Engineer: The target is an HTH luxR-type domain-containing protein from Tessaracoccus, possibly just one domain of it: MGQRLARYPGLVVAPNPVAGGVDGALTRRQREVLQALAEGGTMADVARRLVVSTETVRSTAKAAYKRLGAGDRAGALAIARARGLI

The starting nanobody, numbered sequentially along its chain, is: QVQLQESGGGLVQAGGSLRLSCAASGTISSITTGGWYRQAPGKQREWVAGINRDGKTRYADFVKGRFTISRDNAKNTVFLQMNSLKPEDTAVYYCNRYYWVGGTLISPWGKGTQVTVSS

Co-folded model of the target and the binder:
């Protein structure tokens, strides 16, 4: 089901990002947004935590969903966890 | 791997100032964002302030210019300068930060530091 970490680092070993911060499926920004979404809250809550606009969160999430082949947030988070991206 | 340590809390009179620190230890590839939260007895944890990798900052409405978040990337430390403290600021203050450790993104929480403001 994927990893949930409230206070401790995860033990999932993912490949290091390639030069430029991409691991072949998602950018680092997309990974950060998905991780924040997995921790809960609305798009506005995530925007506040990441100190970006709500529009930035929405557009970054949409691009991440497309790259994962997901139709919605729940599907995207499930895929991301299964692949160790979050 | 990465642990956060909050410090700088204590007992202070209303109108006083405190400076909180959140130091990260362990091996870190890069830092993204930092944030301060607080939790008073019987209340839910609430977001106080945040700073992103570009140095942009945001504050909760109740801060009203009294607090300033900043960082020292060389020391992997985020700060919260708290001025004009009020009794209602009494809470445990927590730090939460996003870090890359190699290709893994983590979001640890510190153990908290108590701030008590007497009237």
């Amino acid at each position: 089901m994927g990893q949930r970490l409230a206070r401790y680092p995860g033990l999932v070993v993912a490949p290091n990002p390639v030069a430029g911060g991409v691991d072949g499926a998602l950018t680092r920004r997309q990974r950060e947004v998905l991780q924040a979404l997995a921790e809960g809250g609305t798009m506005a809550d995530v925007a506040r935590r990441l100190v970006v606009s709500t529009e930035t969160v929405r557009s970054t999430a949409k691009a991440a969903y497309k790259r994962l082949g997901a139709g919605d947030r729940a599907g995207a988070l499930a895929i991301a966890r299964a692949r160790g991206l979050i | 791997q990465v642990q956060l340590q909050e410090s700088g809390g204590g007992l202070v009179q209303a109108g006083g100032s405190l400076r909180l620190s959140c130091a990260a230890s362990g091996t870190i590839s890069s830092i993204t964002t930092g944030g301060w939260y607080r939790q008073a007895p019987g209340k839910q944890r609430e977001w106080v302030a945040g700073i992103n990798r570009d140095g942009k900052t945001r504050y909760a409405d109740f801060v009203k210019g009294r607090f300033t978040i900043s960082r020292d990337n060389a020391k992997n430390t985020v700060f919260l300068q708290m001025n004009s403290l009020k009794p209602e600021d009494t809470a445990v203050y927590y730090c939460n930060r996003y870090y890359w450790v190699g290709g893994t993104l983590i979001s640890p929480w510190g153990k908290g530091t108590q701030v008590t403001v007497s009237s």

Analyst: Every structure and effect here comes from computed predictions, not measurements.

Engineer: The first trial is Tyr98Asn, in the binder's CDR3. The tyrosine lies against target Ala36, Glu39 and Leu50 and hydrogen-bonds to Glu39. What happens?

Analyst: It is predicted to weaken binding greatly, leaving no reliable pose. Asparagine can form hydrogen bonds, but probably cannot cover the helical surface that the ring spans.

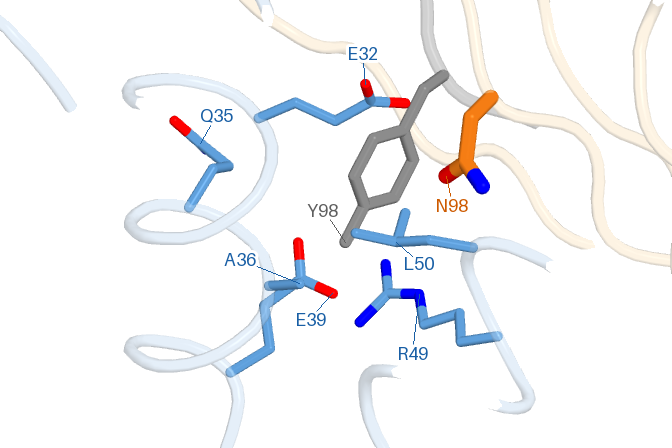
Tyr98Asn near target Ala36, Glu39 and Leu50, with the old side chain gray, the new one orange and target residues blue. Throughout, dashed lines are the polar contacts of just the one model drawn; only those that persist from model to model count as bonds in the text.

Engineer: What about Thr32Val with Arg58Met? In CDR1, Thr32 rests on target Glu32. In CDR2, Arg58 meets target Val51 and hydrogen-bonds to the backbone of target Val52.

Analyst: The pair is predicted to strengthen binding and becomes the current lead. The pose shifts, the new valine still meets target Glu32, and Met58 lies against both target valines. A flexible, nonpolar chain plausibly suits that hydrophobic loop, though either change could be responsible.

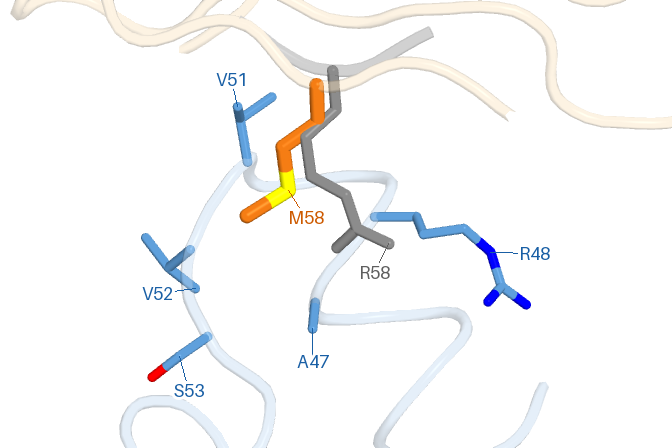
Arg58Met beside target Val51 and Val52.

Engineer: Next come Gly50Tyr and Ile51Thr in CDR2. Both original residues only graze target Val51.

Analyst: Predicted binding is far weaker, and no dependable complex emerges. A ring may not fit where glycine sat, or threonine may support the binder's fold less well than isoleucine.

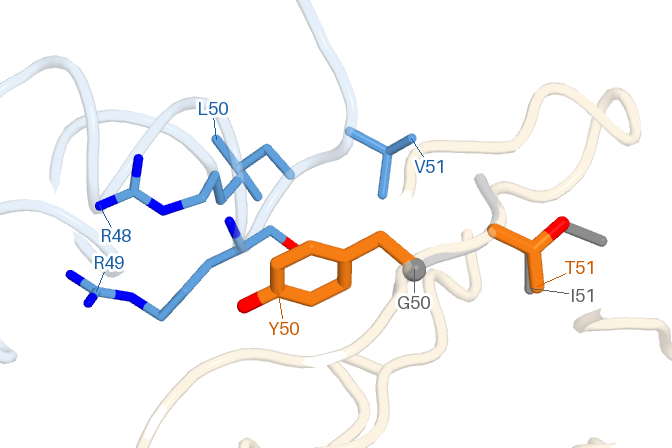
Gly50Tyr and Ile51Thr, overlaid on the earlier pose, near target Leu50 and Val51.

Engineer: And Thr57Val with Trp100Arg? Thr57 in CDR2 brushes target Val51. Trp100 in CDR3 lies against target Arg28, Arg31 and Glu32, hydrogen-bonding to the glutamate.

Analyst: Together they are predicted to weaken binding sharply. Val57 remains peripheral, while Arg100 finds no stable partner. The pose moves, binder Arg53 approaches the like-charged target Arg28, and binder Gly102 and Gly103 lose their backbone hydrogen bonds. I suspect the arginine, since it replaces a broad ring with positive charge beside two target arginines.

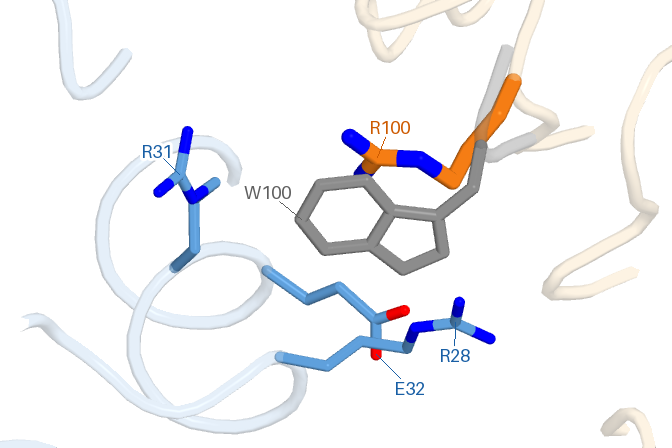
Trp100Arg near target Arg28, Arg31 and Glu32.

Engineer: How do Asn52Phe and Ser107Asn fare? Asn52 in CDR2 touches target Val51 and hydrogen-bonds to its backbone. Ser107 in CDR3 hydrogen-bonds to target Glu39.

Analyst: Binding is expected to be much weaker, with no trustworthy placement. Phenylalanine's side chain cannot make that backbone bond and may crowd the loop, but Asn107 could also contribute.

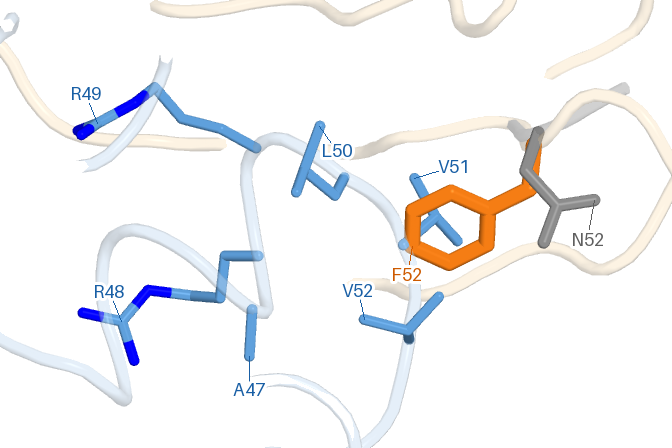
Asn52Phe, overlaid on the earlier pose, near target Val51 and Val52.

Engineer: Then there is Gly50Gln with Tyr98Gln. The glycine skims target Val51, and the tyrosine contacts target Ala36 and Leu50 while hydrogen-bonding to Glu39.

Analyst: A large weakening is predicted, and the binder's position is uncertain. Another amide replacing the ring echoes the first trial, although a side chain at binder position 50 may add its own cost.

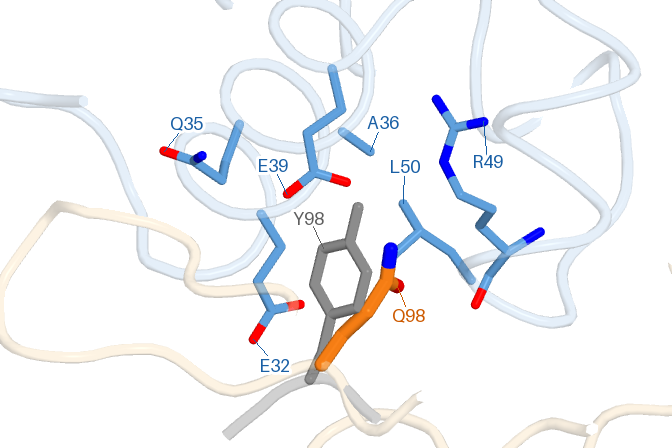
Tyr98Gln, overlaid on the earlier pose, near target Ala36, Glu39 and Leu50.

Engineer: What of Thr33Tyr and Lys56Val? Thr33 in CDR1 sits against target Leu50 and hydrogen-bonds to the backbone of target Arg49. Lys56 in CDR2 lightly touches target Val51 and Ser53.

Analyst: These are predicted to weaken binding substantially. Tyr33 still reaches Leu50 but lacks the hydrogen bond, and Val56 just grazes Val51. The pose shifts, bringing binder Tyr98 against target Glu39. The ring at 33 may be too bulky, though it isn't tested alone.

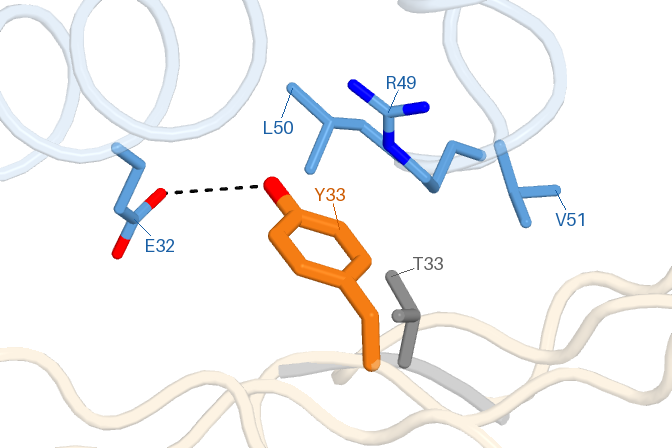
Thr33Tyr beside target Arg49 and Leu50.

Engineer: Take Met58Leu with Gly102Gln. The methionine covers target Val51 and Val52, and the backbone of Gly102 in CDR3 hydrogen-bonds to target Arg28.

Analyst: They are predicted to weaken binding, though less severely. Leu58 keeps only Val51, and Gln102 holds no lasting contact. Leucine may lack methionine's reach, and the CDR3 turn may need glycine's backbone freedom.

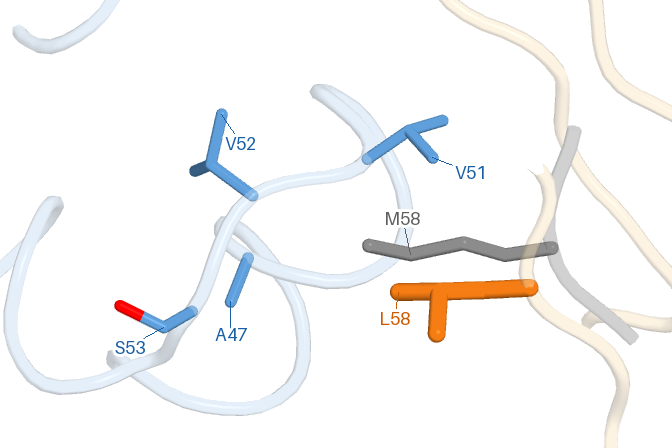
Met58Leu near target Val51 and Val52.

Engineer: Now Asn52Ser with Tyr98Asn. These replace the asparagine bonded to target Val51's backbone and the tyrosine contacting target Ala36, Glu39 and Leu50.

Analyst: Modelled binding weakens steeply, without a credible pose. Tyr98Asn has that effect by itself on the starting design, so this says little about serine.

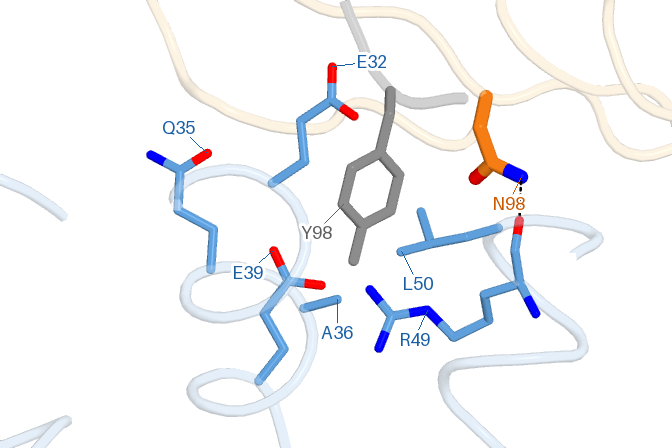
Tyr98Asn near target Ala36, Glu39 and Leu50.

Engineer: What about Val32Leu and Met58Ser? The binder's valine rests on target Glu32, and its methionine on target Val51 and Val52.

Analyst: The combination is predicted to weaken binding greatly, and no arrangement is convincing. Serine offers little nonpolar surface to the target's valines, while leucine may crowd CDR1. Their effects can't be separated.

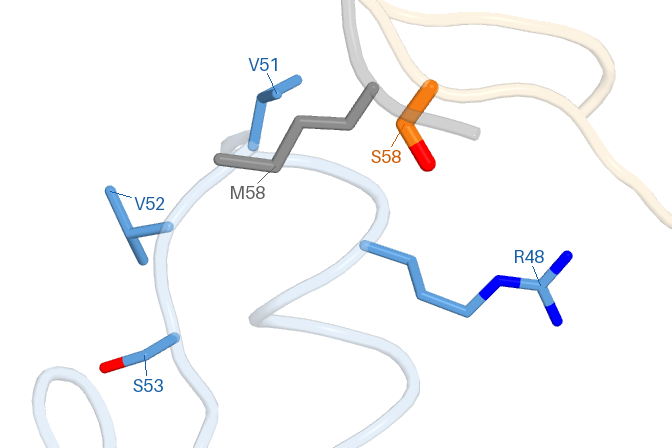
Met58Ser near target Val51 and Val52.

Engineer: And Asn52Met with Met58His? Both old residues touch target Val51, with Asn52 bonding to its backbone and Met58 also reaching target Val52.

Analyst: Much weaker binding is predicted, again without a settled pose. Methionine gives up the amide, and histidine is stiffer and more polar than what it replaces, so both holds on this loop may suffer.

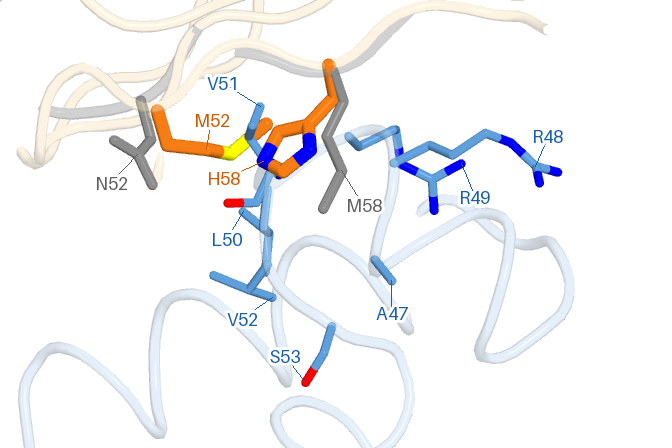
Asn52Met and Met58His, overlaid on the earlier pose, near target Val51 and Val52.

Engineer: Next is Gly103Asp alone, in CDR3. The glycine's backbone hydrogen-bonds to target Arg31.

Analyst: This is predicted to strengthen binding, and it joins the current lead. Asp103 keeps the backbone bond and adds salt bridges to target Arg28 and Arg31. Binder Tyr98 also gains contact with target Arg49. The likely reason is that a negative charge complements the two arginines.

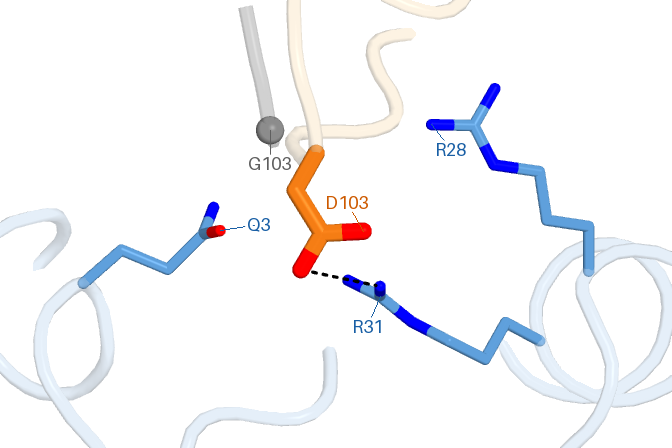
Gly103Asp beside target Arg28 and Arg31.

Engineer: What does Thr57Ile do? The threonine makes only glancing contact with target Val51.

Analyst: Predicted binding is essentially unchanged, so the current lead keeps threonine. Isoleucine is just as peripheral, which probably leaves its extra nonpolar surface unused. Binder Met58 loses touch with target Val52, and Tyr98 with target Arg49, at no evident cost.

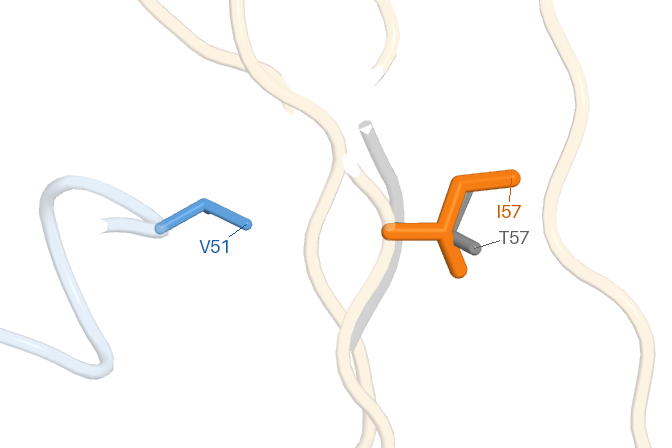
Thr57Ile near target Val51.

Engineer: Consider Asn52Tyr with Asp103Gln. Asn52 holds target Val51 and its backbone, while Asp103 pairs with target Arg28 and Arg31.

Analyst: They are predicted to weaken binding heavily, and the complex has no reliable geometry. Neutral glutamine cannot form salt bridges, and tyrosine probably cannot reproduce the compact amide's backbone bond. Either could matter.

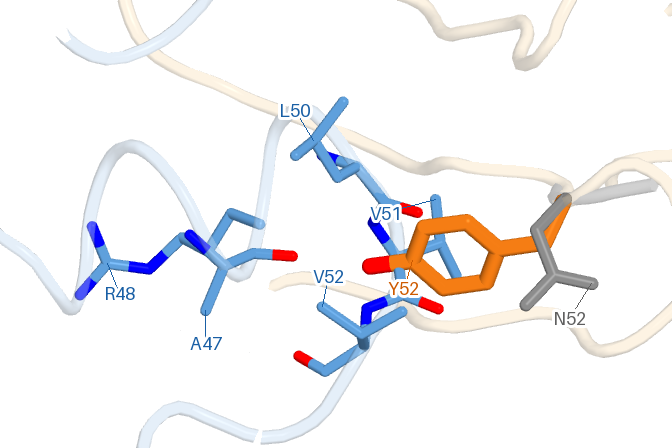
Asn52Tyr, overlaid on the earlier pose, near target Leu50 and Val51.

Engineer: How about Thr33Ser and Gly34Ser in CDR1? In the current lead, Thr33 leans on target Leu50, and Gly34 has no consistent target contact.

Analyst: Stronger binding is predicted, and both enter the current lead. Ser33 keeps Leu50 and hydrogen-bonds to target Arg49's backbone, as threonine does in an earlier model. Ser34 makes no stable contact. Binder Tyr98 now lies against target Gln35 and bonds to the backbones of target Glu32 and Ala36, giving up its nonpolar contact with Ala36. Both it and binder Ser107 lose their bonds to target Glu39. The serines may let the ring settle differently, but neither earns the credit alone.

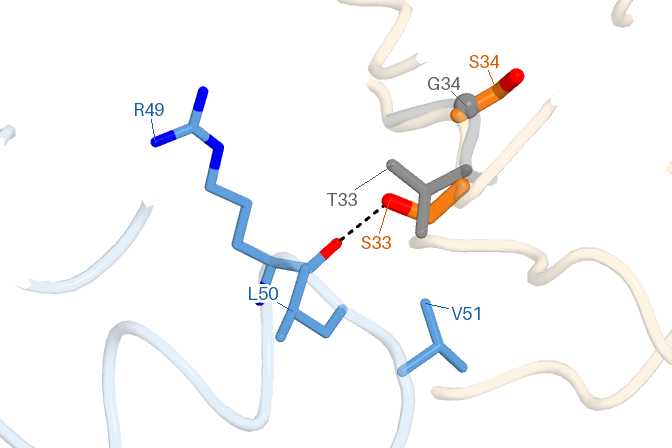
Thr33Ser and Gly34Ser near target Arg49, Leu50 and Val51.

Engineer: Then Leu105Tyr, in CDR3. The leucine nestles against target Glu32 and Gln35.

Analyst: It is predicted to weaken binding markedly. Tyr105 touches the same residues, but the pose shifts. Binder Tyr98 trades its contacts with target Gln35 and the Glu32 backbone for bonds to target Glu39 and Arg49, and binder Arg53 leaves target Arg29. The larger ring seems to displace its neighbors.

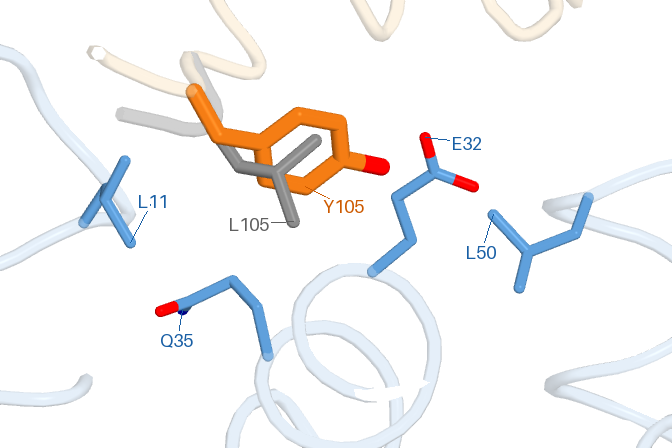
Leu105Tyr near target Glu32 and Gln35, with the old binder overlaid on the new pose.

Engineer: And Ser33Asn? The serine touches target Leu50 and hydrogen-bonds to target Arg49's backbone.

Analyst: The prediction is for far weaker binding, although Asn33 keeps both contacts. Binder Tyr98 loses its two backbone bonds and returns to target Glu39. Binder Ser107 loses a bond to target Arg49, which binder Tyr37 now touches. Extra bulk at 33 may unsettle Tyr98, but the contacts don't fully explain so large a loss.

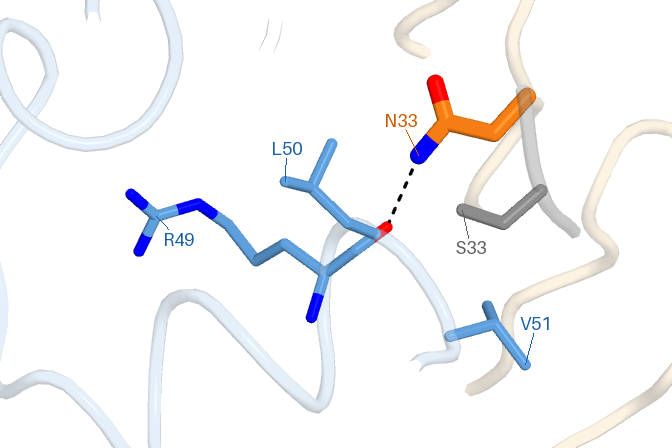
Ser33Asn beside target Arg49 and Leu50.

Engineer: What about Gly50Lys with Gly102Val? Gly50 just brushes target Val51, and Gly102's backbone bonds to target Arg28.

Analyst: Binding is predicted to weaken drastically, with no believable pose. Lysine brings bulk and positive charge near target Arg48 and Arg49, while branched valine may strain the CDR3 turn. Either would be a plausible cause.

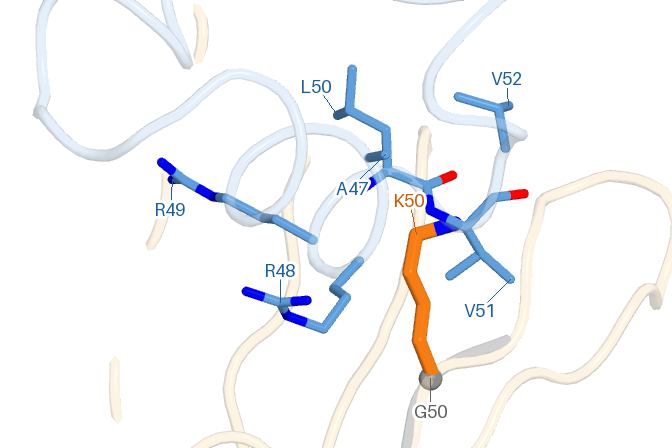
Gly50Lys, overlaid on the earlier pose, near target Arg48, Arg49 and Val51.

Engineer: And Val32Leu with Tyr98His? The valine meets target Glu32. The tyrosine lies against target Gln35, Arg49 and Leu50 and bonds to the backbones of target Glu32 and Ala36.

Analyst: These are predicted to weaken binding greatly. In a shifted pose, Leu32 reaches target Glu32 and Leu50, but His98 only skims target Glu39, Arg49 and Leu50. Binder Ser107 switches from Arg49 to Glu39, and binder Arg53 leaves target Arg29. Histidine probably lacks tyrosine's reach, though leucine may share the blame.

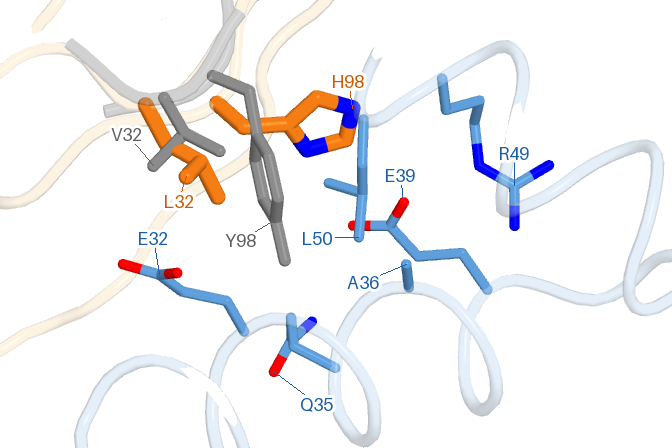
Tyr98His and Val32Leu near target Glu32, Glu39, Arg49 and Leu50.

Engineer: Which design comes out best overall?

Analyst: The one carrying Thr32Val, Thr33Ser, Gly34Ser, Arg58Met and Gly103Asp. It is predicted to bind far more strongly than the start, with a confidently modelled interface. Its sequence is: QVQLQESGGGLVQAGGSLRLSCAASGTISSIVSSGWYRQAPGKQREWVAGINRDGKTMYADFVKGRFTISRDNAKNTVFLQMNSLKPEDTAVYYCNRYYWVGDTLISPWGKGTQVTVSS

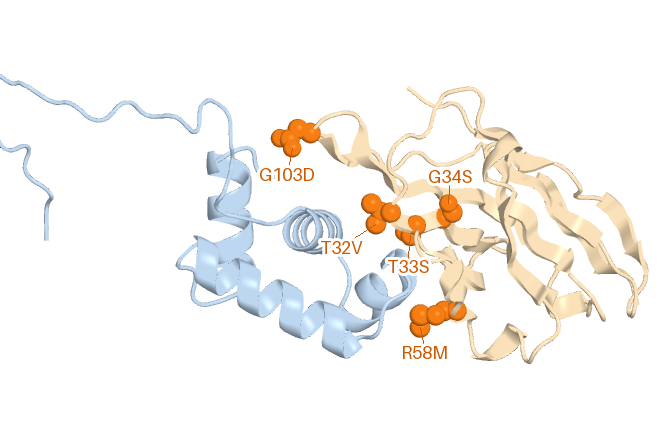
The final complex, with the target pale blue, the binder pale orange and side chains that differ from the start as orange spheres.

Engineer: So what does this target want from a binder?

Analyst: On the target's helices, the predictions favor tyrosine at binder position 98, spanning target Gln35, Arg49 and Leu50 and bonding to the backbone. They also favor Trp100 against target Arg28, Arg31 and Glu32, a flexible Gly102, and a negative charge at 103, whose salt bridge to target Arg31 persists in the final model. Around target Glu32, modest nonpolar side chains, Val32 and Leu105, accompany a salt bridge from binder Arg53. Small, polar Ser33 suits target Leu50 and the Arg49 backbone.

At the target's Val51 loop, the predictions favor Asn52 for its backbone bond, methionine at 58 and glycine at 50, though the evidence comes from paired changes. Binder framework Trp47 rests on target Arg48 but is never varied, and isoleucine at 57 adds nothing.

The clearest things to avoid are shrinking Tyr98 and putting larger residues such as asparagine at 33 or tyrosine at 105. Less certainly, the predictions argue against adding positive charge beside the target's arginines.